Mutations in a minibinder against the ATP synthase epsilon chain

An exposed isoleucine lies among the strands that form this site on the ATP synthase epsilon chain from Mycoplasmatota. A leucine, a phenylalanine and a loop proline extend the nonpolar surface, and polar and charged residues border it.

The target sequence is: MANNKTHLTITTPTKVFYEGMVNIVTLKTPNGYIGLQANKSPFFSNIEIGNLYINSEKDKDFQRCAIGGGLVYADSQRVNIITDDIVYFKDIDLSRANRDKEWALEQMQIHQNSNSKFSLEIKLKKALSKIEAYNEINKK

The starting binder, of 78 residues, is: QEKKEVEKALQFLKRFLEKVLKEKGYNKEFREELKEFLNEAQGFDPSSEDAEEAIDEFLDRLERMIERRKKLLKKINQ

In silico complex, binder last:
Amino acid sequence: MANNKTHLTITTPTKVFYEGMVNIVTLKTPNGYIGLQANKSPFFSNIEIGNLYINSEKDKDFQRCAIGGGLVYADSQRVNIITDDIVYFKDIDLSRANRDKEWALEQMQIHQNSNSKFSLEIKLKKALSKIEAYNEINKK
Amino acid sequence: QEKKEVEKALQFLKRFLEKVLKEKGYNKEFREELKEFLNEAQGFDPSSEDAEEAIDEFLDRLERMIERRKKLLKKINQ
């Protein structure tokens, strides 16, 4: 097997977050975490709030990302992701993530029965995901 | 369940396109293309039998538009 890589593009509204050839992309779908590699059958899914991994720990270009949702489509040669909320673990601003968490919790107490409750729950989940990711790389 | 996922995808796509349209630096031709694309996505029925195929086509079109955008972004960043 001469080449077992796939072309990954991760795009936000403002920039191309990542572009390159990778061994695997791991991300969370409604059905759980999956790995997307070369020779994958055509695939489409929503991306759940959680972690996204570029390559594996053994790879030189291993990256851990916190992603706040998105869409993925992939085939045998490519994986394309669009998202409006992604950050490398090493770039997480813990102070901001904590402020986002506290703000969302406070707003949810004020607006318990409003249509904005769902968006506040999403904002809280995004903040908690970033806090957990930060703590993972800063153990002890 | 599958219909709920398609509805979520269309809502996300709409919000993503709206955010792209708010960004400065795009030429007028690209903005018009994005507005037409957004209008098509907004008018699409997520419960139709063709919904998954239509979303795949929307994502393919978005990818091609983003590829052109990447070339523009490289020039802006330099």

Every structure and binding outcome described here is computed, not measured. The binder meets the target mainly through helices 1 and 3, and each trial makes two mutations in the running best, the most favorable binder so far.

Trial 1 changes Phe12 to Tyr in helix 1 and Glu63 to Arg in helix 3. Phe12 rests on target Gly70, Leu71, Ile82 and Thr83, while Glu63 forms a salt bridge with target Arg78. Applied to the starting design, the pair is predicted to be about binding-neutral and is not kept. The tyrosine hydrogen-bonds to target Gly69 and Asp84, a gain perhaps offset by repulsion between the new arginine and target Arg78.

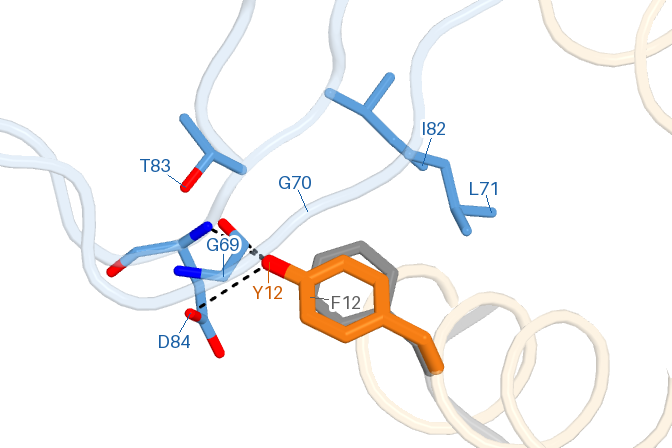
Phe12 to Tyr beside target Gly69, Leu71 and Asp84, with the old side chain gray, the new one orange and target residues blue. Only one of the repeated predictions is pictured each time, with dashes for its possible hydrogen bonds; the text counts only contacts that most of the models share.

Trial 2 changes Asp56 to Gly and Ile66 to Val in helix 3. Asp56 only grazes target Phe44, and Ile66 lies against target Thr11. The variant is predicted to bind more strongly and becomes the running best. Val66 touches target Thr11 and Lys15, and binder Glu52 gains a contact with target Phe44 as binder Leu59 loses one. The smaller residues may let the helix settle differently.

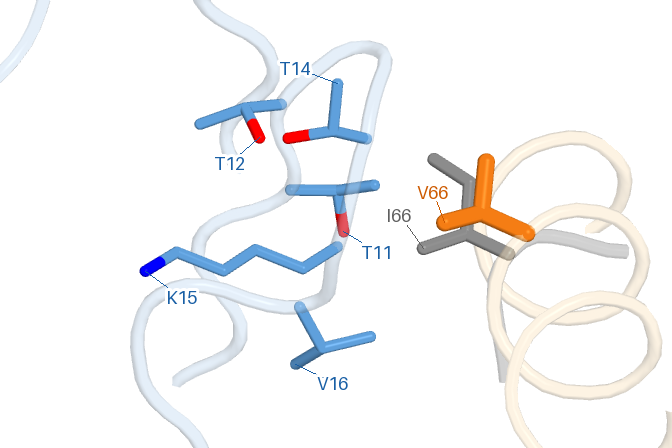
Ile66 to Val near target Thr11 and Lys15, with the old binder laid onto the new pose.

Trial 3 changes Leu59 to Ile and Leu62 to Val. Both leucines touch target Ile82, and Leu59 also meets target Leu71 and Asn80. The predicted effect on binding is favorable, and both mutations are carried forward. The packing partners stay the same, so the contacts do not explain the gain, although compact, beta-branched side chains may fit these strands better.

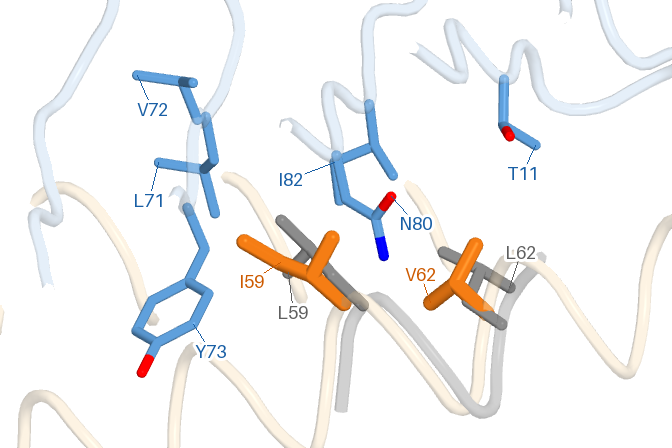
Leu59 to Ile and Leu62 to Val, facing target Leu71, Asn80 and Ile82.

Trial 4 changes Ala9 to Ser and Leu13 to Val in helix 1. Ala9 sits against target Phe44 and Leu71, whereas Leu13 hardly reaches the target. When the pair is modeled, the complex is greatly destabilized, and the running best stands. Local contacts persist, but binder Glu5 loses its backbone hydrogen bond to target Asn46, and binder Lys8 its salt bridge with target Glu48. A hydroxyl on a nonpolar patch, or valine's weaker helix preference, could be responsible.

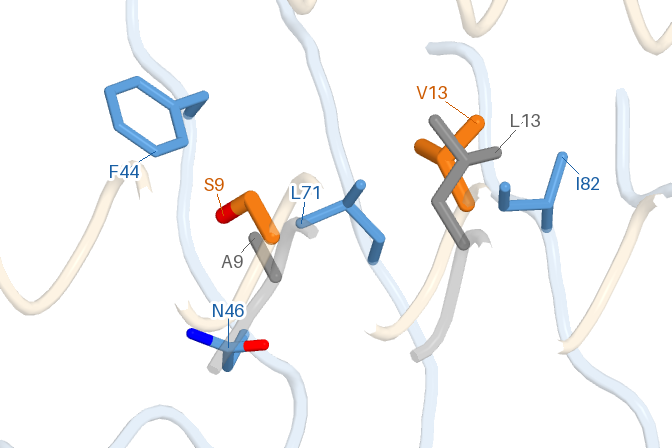
Ala9 to Ser and Leu13 to Val near target Phe44, Leu71 and Ile82.

Trial 5 changes Glu5 to Gln and Asp60 to Glu. Glu5 hydrogen-bonds to target Asn46, and Asp60 makes polar links to target Arg78 and Asn80. Applied to the running best, the mutations are expected to make little difference and are dropped. Glu60 largely lets go of those partners, while Gln5 moves to target Phe44 and bonds to its backbone. New packing along helix 3 may compensate.

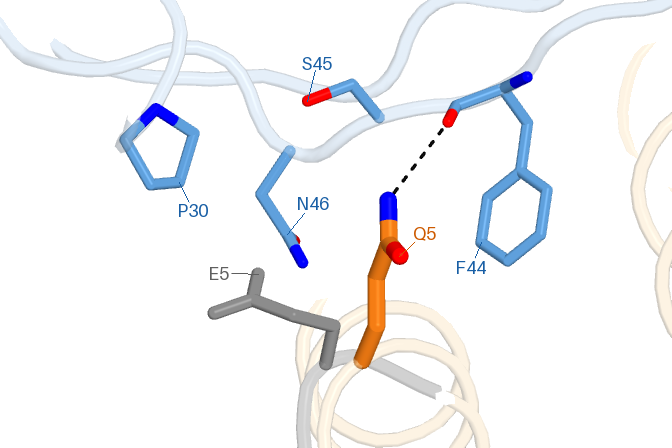
Glu5 to Gln near target Pro30, Phe44 and Asn46.

Trial 6 changes Phe12 to His and Arg69 to Phe. Phe12 covers the patch around target Leu71 and Ile82, and Arg69 hydrogen-bonds to the backbone of target Thr14. The variant is expected to bind far less strongly and is discarded. It cannot be placed reliably, so its contacts are unknown. Histidine is more polar than the ring it replaces, and phenylalanine cannot donate arginine's hydrogen bond; either could matter.

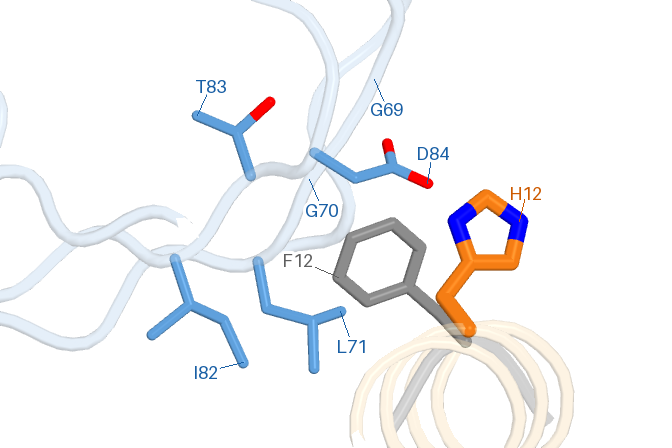
Phe12 to His near target Gly70, Leu71 and Ile82, with the variant laid onto the earlier design's pose.

Trial 7 changes Phe16 to Trp and Glu63 to Gln. Phe16, in helix 1, nestles among target Thr12, Pro13, Ile82 and Thr83, and Glu63 now hydrogen-bonds to target Thr9 and Asn80. The computed effect on binding is unfavorable, and neither is kept. Trp16 adds a hydrogen bond to the backbone of target Thr83, and Gln63 bonds to target Thr11 and Ile81. These contacts do not explain the loss, though the larger ring may crowd its site.

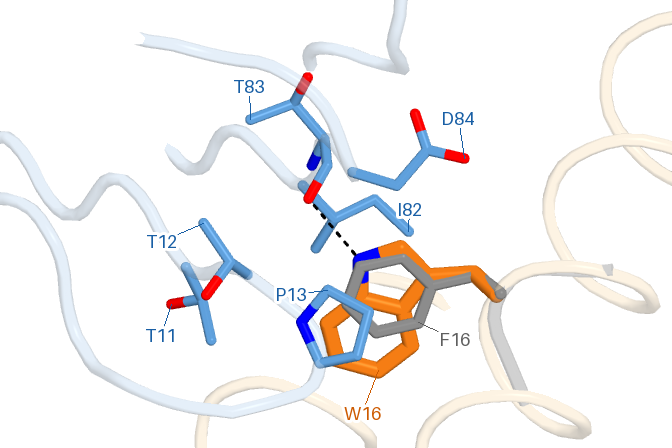
Phe16 to Trp among target Thr12, Pro13, Ile82 and Thr83.

Trial 8 changes Ala9 to Gly and Val20 to Ala. Ala9 touches target Phe44 and Leu71, and Val20 touches target Pro13. In the model, the complex is about as stable as before, and the running best stays. Gly9 gives up the packing but makes a backbone hydrogen bond to target Asn46, and Ala20 still reaches the proline, which may explain the tolerance.

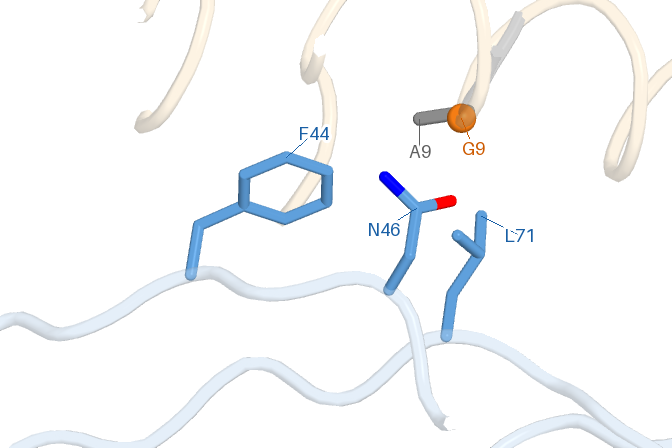
Ala9 to Gly near target Phe44, Asn46 and Leu71.

Trial 9 changes Glu5 to Gln and Phe16 to Arg. Glu5 bonds to target Asn46, and Phe16 lies against target Pro13 and Ile82. Applied to the running best, the pair is predicted to disfavor binding strongly and is rejected. No dependable pose emerges. Since Gln5 is tolerated in trial 5, the likelier cause is a charge placed in the ring's largely nonpolar site.

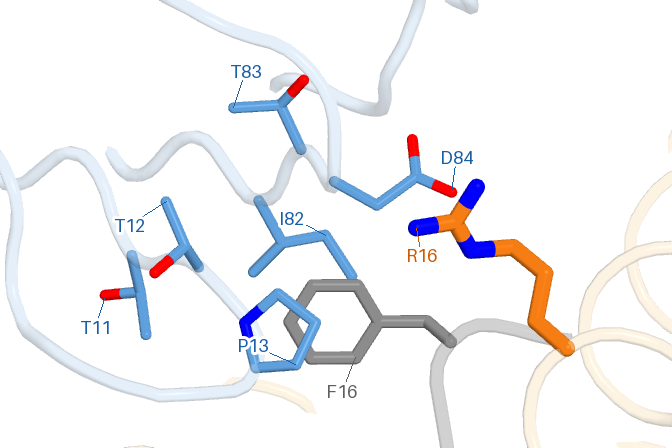
Phe16 to Arg near target Pro13 and Ile82, with the variant laid onto the earlier design's pose.

Trial 10 changes Glu67 to Arg and Lys70 to Met, late in helix 3. Glu67 touches target Val16, and Lys70 has no lasting partner. The variant is predicted to bind more strongly and becomes the running best. Arg67 keeps the valine contact and forms a salt bridge with target Glu19, while Met70 lies along target Lys15. Both charge pairing and added packing may contribute.

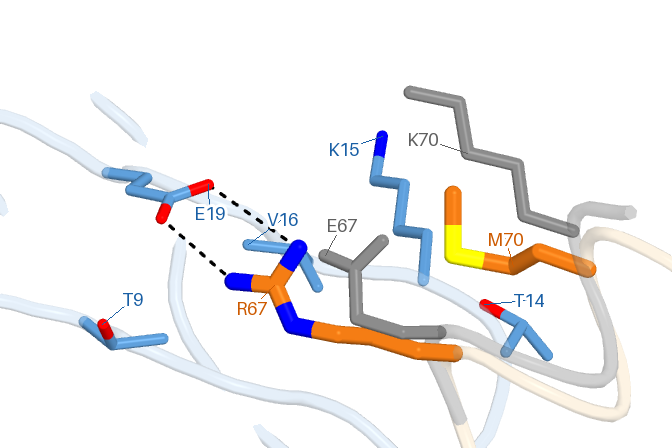
Glu67 to Arg and Lys70 to Met beside target Lys15, Val16 and Glu19.

Trial 11 changes Ile55 to Met and Glu63 to Gln. Ile55 leans on target Phe44, and Glu63 contacts target Thr9 and Asn80. The predicted effect on binding is roughly null, and the pair is set aside. Met55 keeps the phenylalanine contact and Gln63 bonds to target Thr11, but binder Ile59 and Val62 leave target Ile82, so gains and losses may cancel. The tolerance of Gln63 here points toward tryptophan as the liability in trial 7.

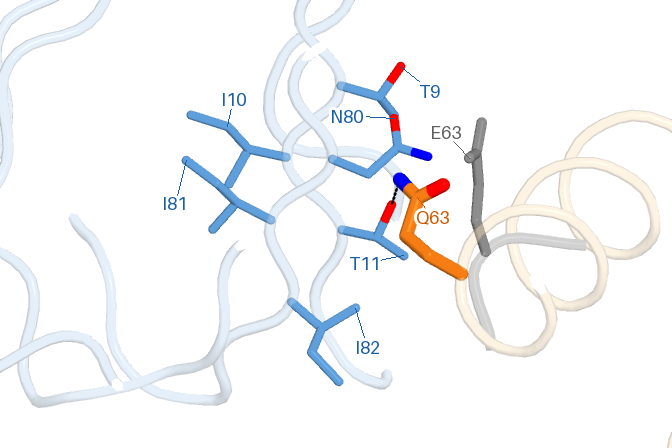
Glu63 to Gln near target Thr9, Thr11, Asn80 and Ile82.

Trial 12 changes Ala9 to Gly and Asp60 to Glu. Ala9 meets target Phe44 and Leu71, and Asp60 links to target Arg78 and Asn80. When these are modeled, the complex is essentially unaffected, and neither is retained. The alanine's packing and the bond to target Asn80 disappear. Gly9 keeps a backbone bond to target Asn46 and Glu60 keeps the salt bridge, which may suffice.

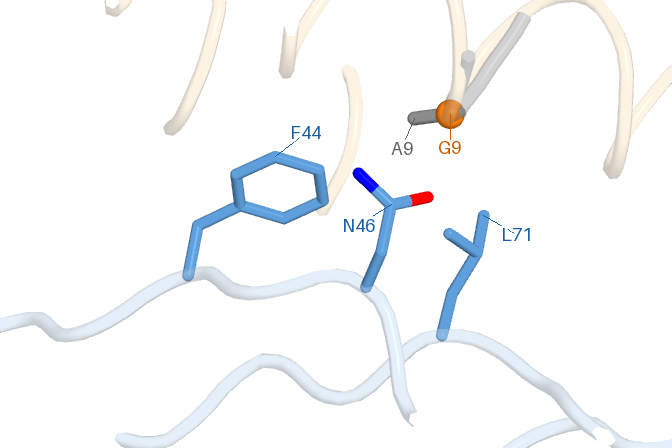
Ala9 to Gly beside target Phe44, Asn46 and Leu71.

Trial 13 changes Lys8 to Arg and Asp60 to Glu. Lys8 touches target Asn46, and Asp60 again links to target Arg78 and Asn80. Applied to the running best, the pair is computed to be about binding-neutral and is not adopted. Arg8 adds a salt bridge with target Glu48, perhaps balancing the hydrogen bond to target Asn80 that Glu60 lacks.

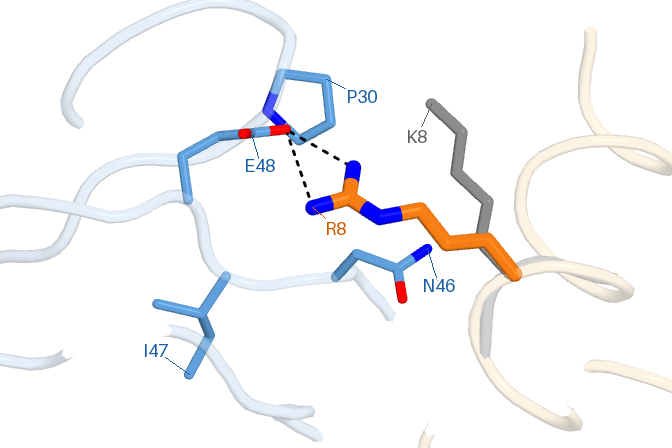
Lys8 to Arg near target Asn46 and Glu48.

Trial 14 changes Phe12 to Thr and Val66 to Thr. Phe12 spans target Gly69 to Leu71 and Ile82 to Asp84, and Val66 touches target Thr11 and Lys15. The variant is expected to bind about as strongly, leaving the running best unchanged. Thr66 keeps the same partners, while Thr12 touches target Gly70 and hydrogen-bonds to target Asn46. That bond, with new contacts from binder Glu52 to target Pro42 and Phe43, may make up for the ring.

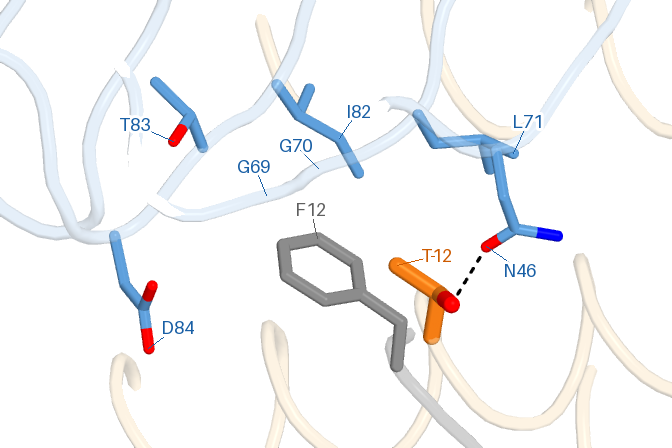
Phe12 to Thr near target Asn46, Gly70 and Leu71.

Trial 15 changes Ala9 to Gly and Met70 to Gln. Ala9 rests on target Phe44 and Leu71, and Met70 on target Lys15. The expected effect on binding is close to null, and the mutations are dropped. Gly9 again retains only the backbone bond to target Asn46. Gln70 keeps the lysine contact and bonds to the backbone of target Val16, suggesting that this position need not be nonpolar.

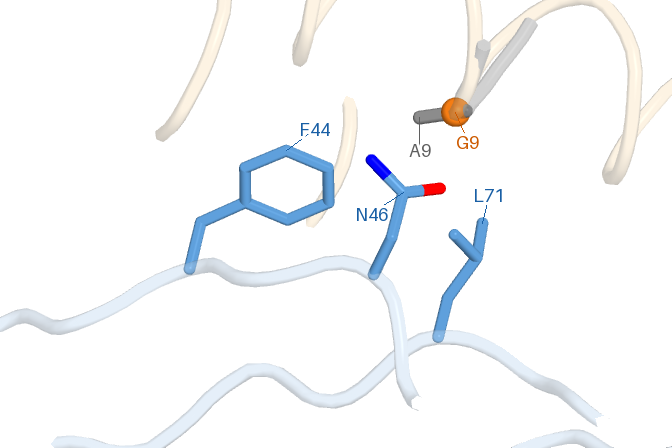
Ala9 to Gly with target Phe44, Asn46 and Leu71.

Trial 16 changes Phe12 to Ile and Phe16 to His. Together the rings cover the target from Leu71 across Ile82 to Pro13. The modeled complex is greatly destabilized, and the variant is discarded. His16 keeps the old partners, but Ile12 scarcely reaches the target, the binder shifts, and hydrogen bonds from helix 1 to target Asn46 vanish. Replacing both phenylalanines probably leaves that helix poorly anchored.

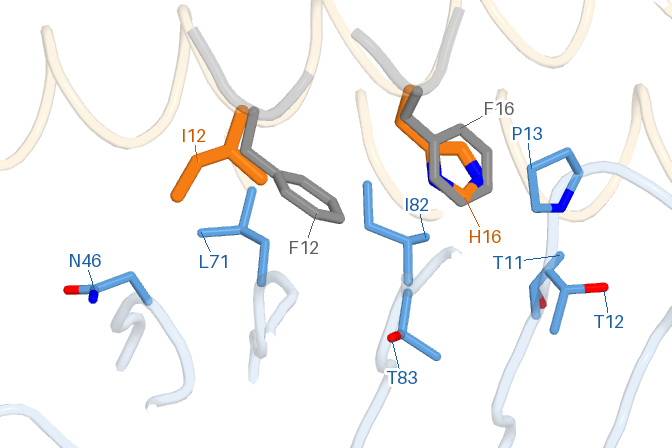
Phe12 to Ile and Phe16 to His near target Pro13, Asn46, Leu71 and Ile82.

Trial 17 changes Phe12 to Leu and Glu63 to Leu. Phe12 covers its broad patch around target Leu71 and Ile82, and Glu63 hydrogen-bonds to target Asn80. Applied to the running best, the pair is predicted to disfavor binding and is rejected. Leu12 reaches only target Gly70 and Leu71, and Leu63 touches target Asn80 and Ile82 without hydrogen bonding. Unlike threonine, leucine offers no polar bond in exchange for the ring, which may contribute.

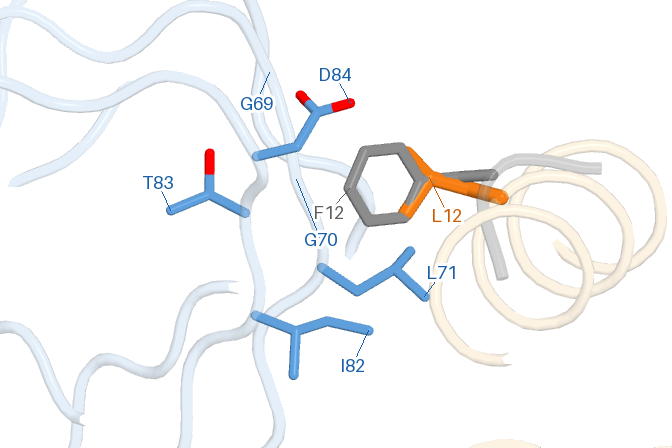
Phe12 to Leu near target Gly70, Leu71 and Ile82.

Trial 18 changes Lys8 to Trp and Asp60 to Phe. Lys8 lies against target Asn46, and Asp60 pairs with target Arg78 and Asn80. The variant is predicted to bind less strongly and is not kept. Neither ring makes much contact, the salt bridge is gone, and helix 1 loses hydrogen bonds to target Asn46. These polar margins seem to offer little to aromatic side chains.

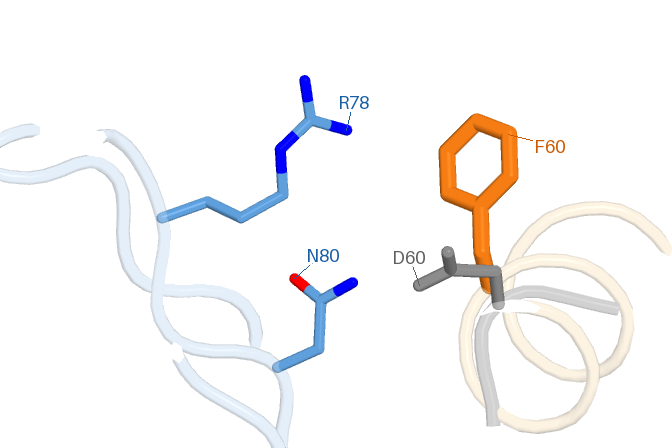
Asp60 to Phe beside target Arg78 and Asn80.

The best design overall comes from trial 10 and is predicted to bind far better than the start. It carries Asp56 to Gly, Leu59 to Ile, Leu62 to Val, Ile66 to Val, Glu67 to Arg and Lys70 to Met, and its interface is modeled with confidence.

Its sequence is: QEKKEVEKALQFLKRFLEKVLKEKGYNKEFREELKEFLNEAQGFDPSSEDAEEAIGEFIDRVERMVRRRMKLLKKINQ

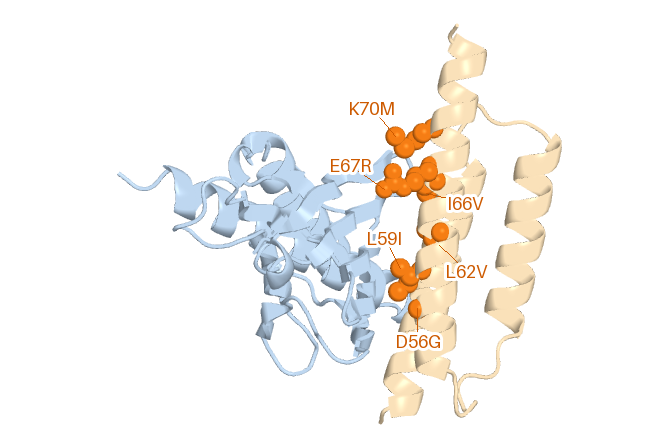
The whole final complex, with the target pale blue, the binder pale orange and side chains that differ from the start as orange spheres.

The predictions favor a binder whose helix 1 lays Phe12 and Phe16 across target Leu71, Ile82 and Pro13. Every variant replacing Phe16 fares worse, while position 12 also appears to accept tyrosine or threonine, both of which hydrogen-bond to the target. On helix 3 they favor glycine at 56 and compact, branched residues at 59, 62 and 66, over target Ile82 and Thr11. At the margins they favor an acid at binder position 60 facing target Arg78, arginine at 67 facing target Glu19, and methionine or glutamine at 70 along target Lys15. They argue against histidine, isoleucine or leucine at binder position 12, serine at 9 combined with valine at 13, and aromatic residues at 8 and 60. Because every mutation is tried with a partner, these single-position preferences remain inferences.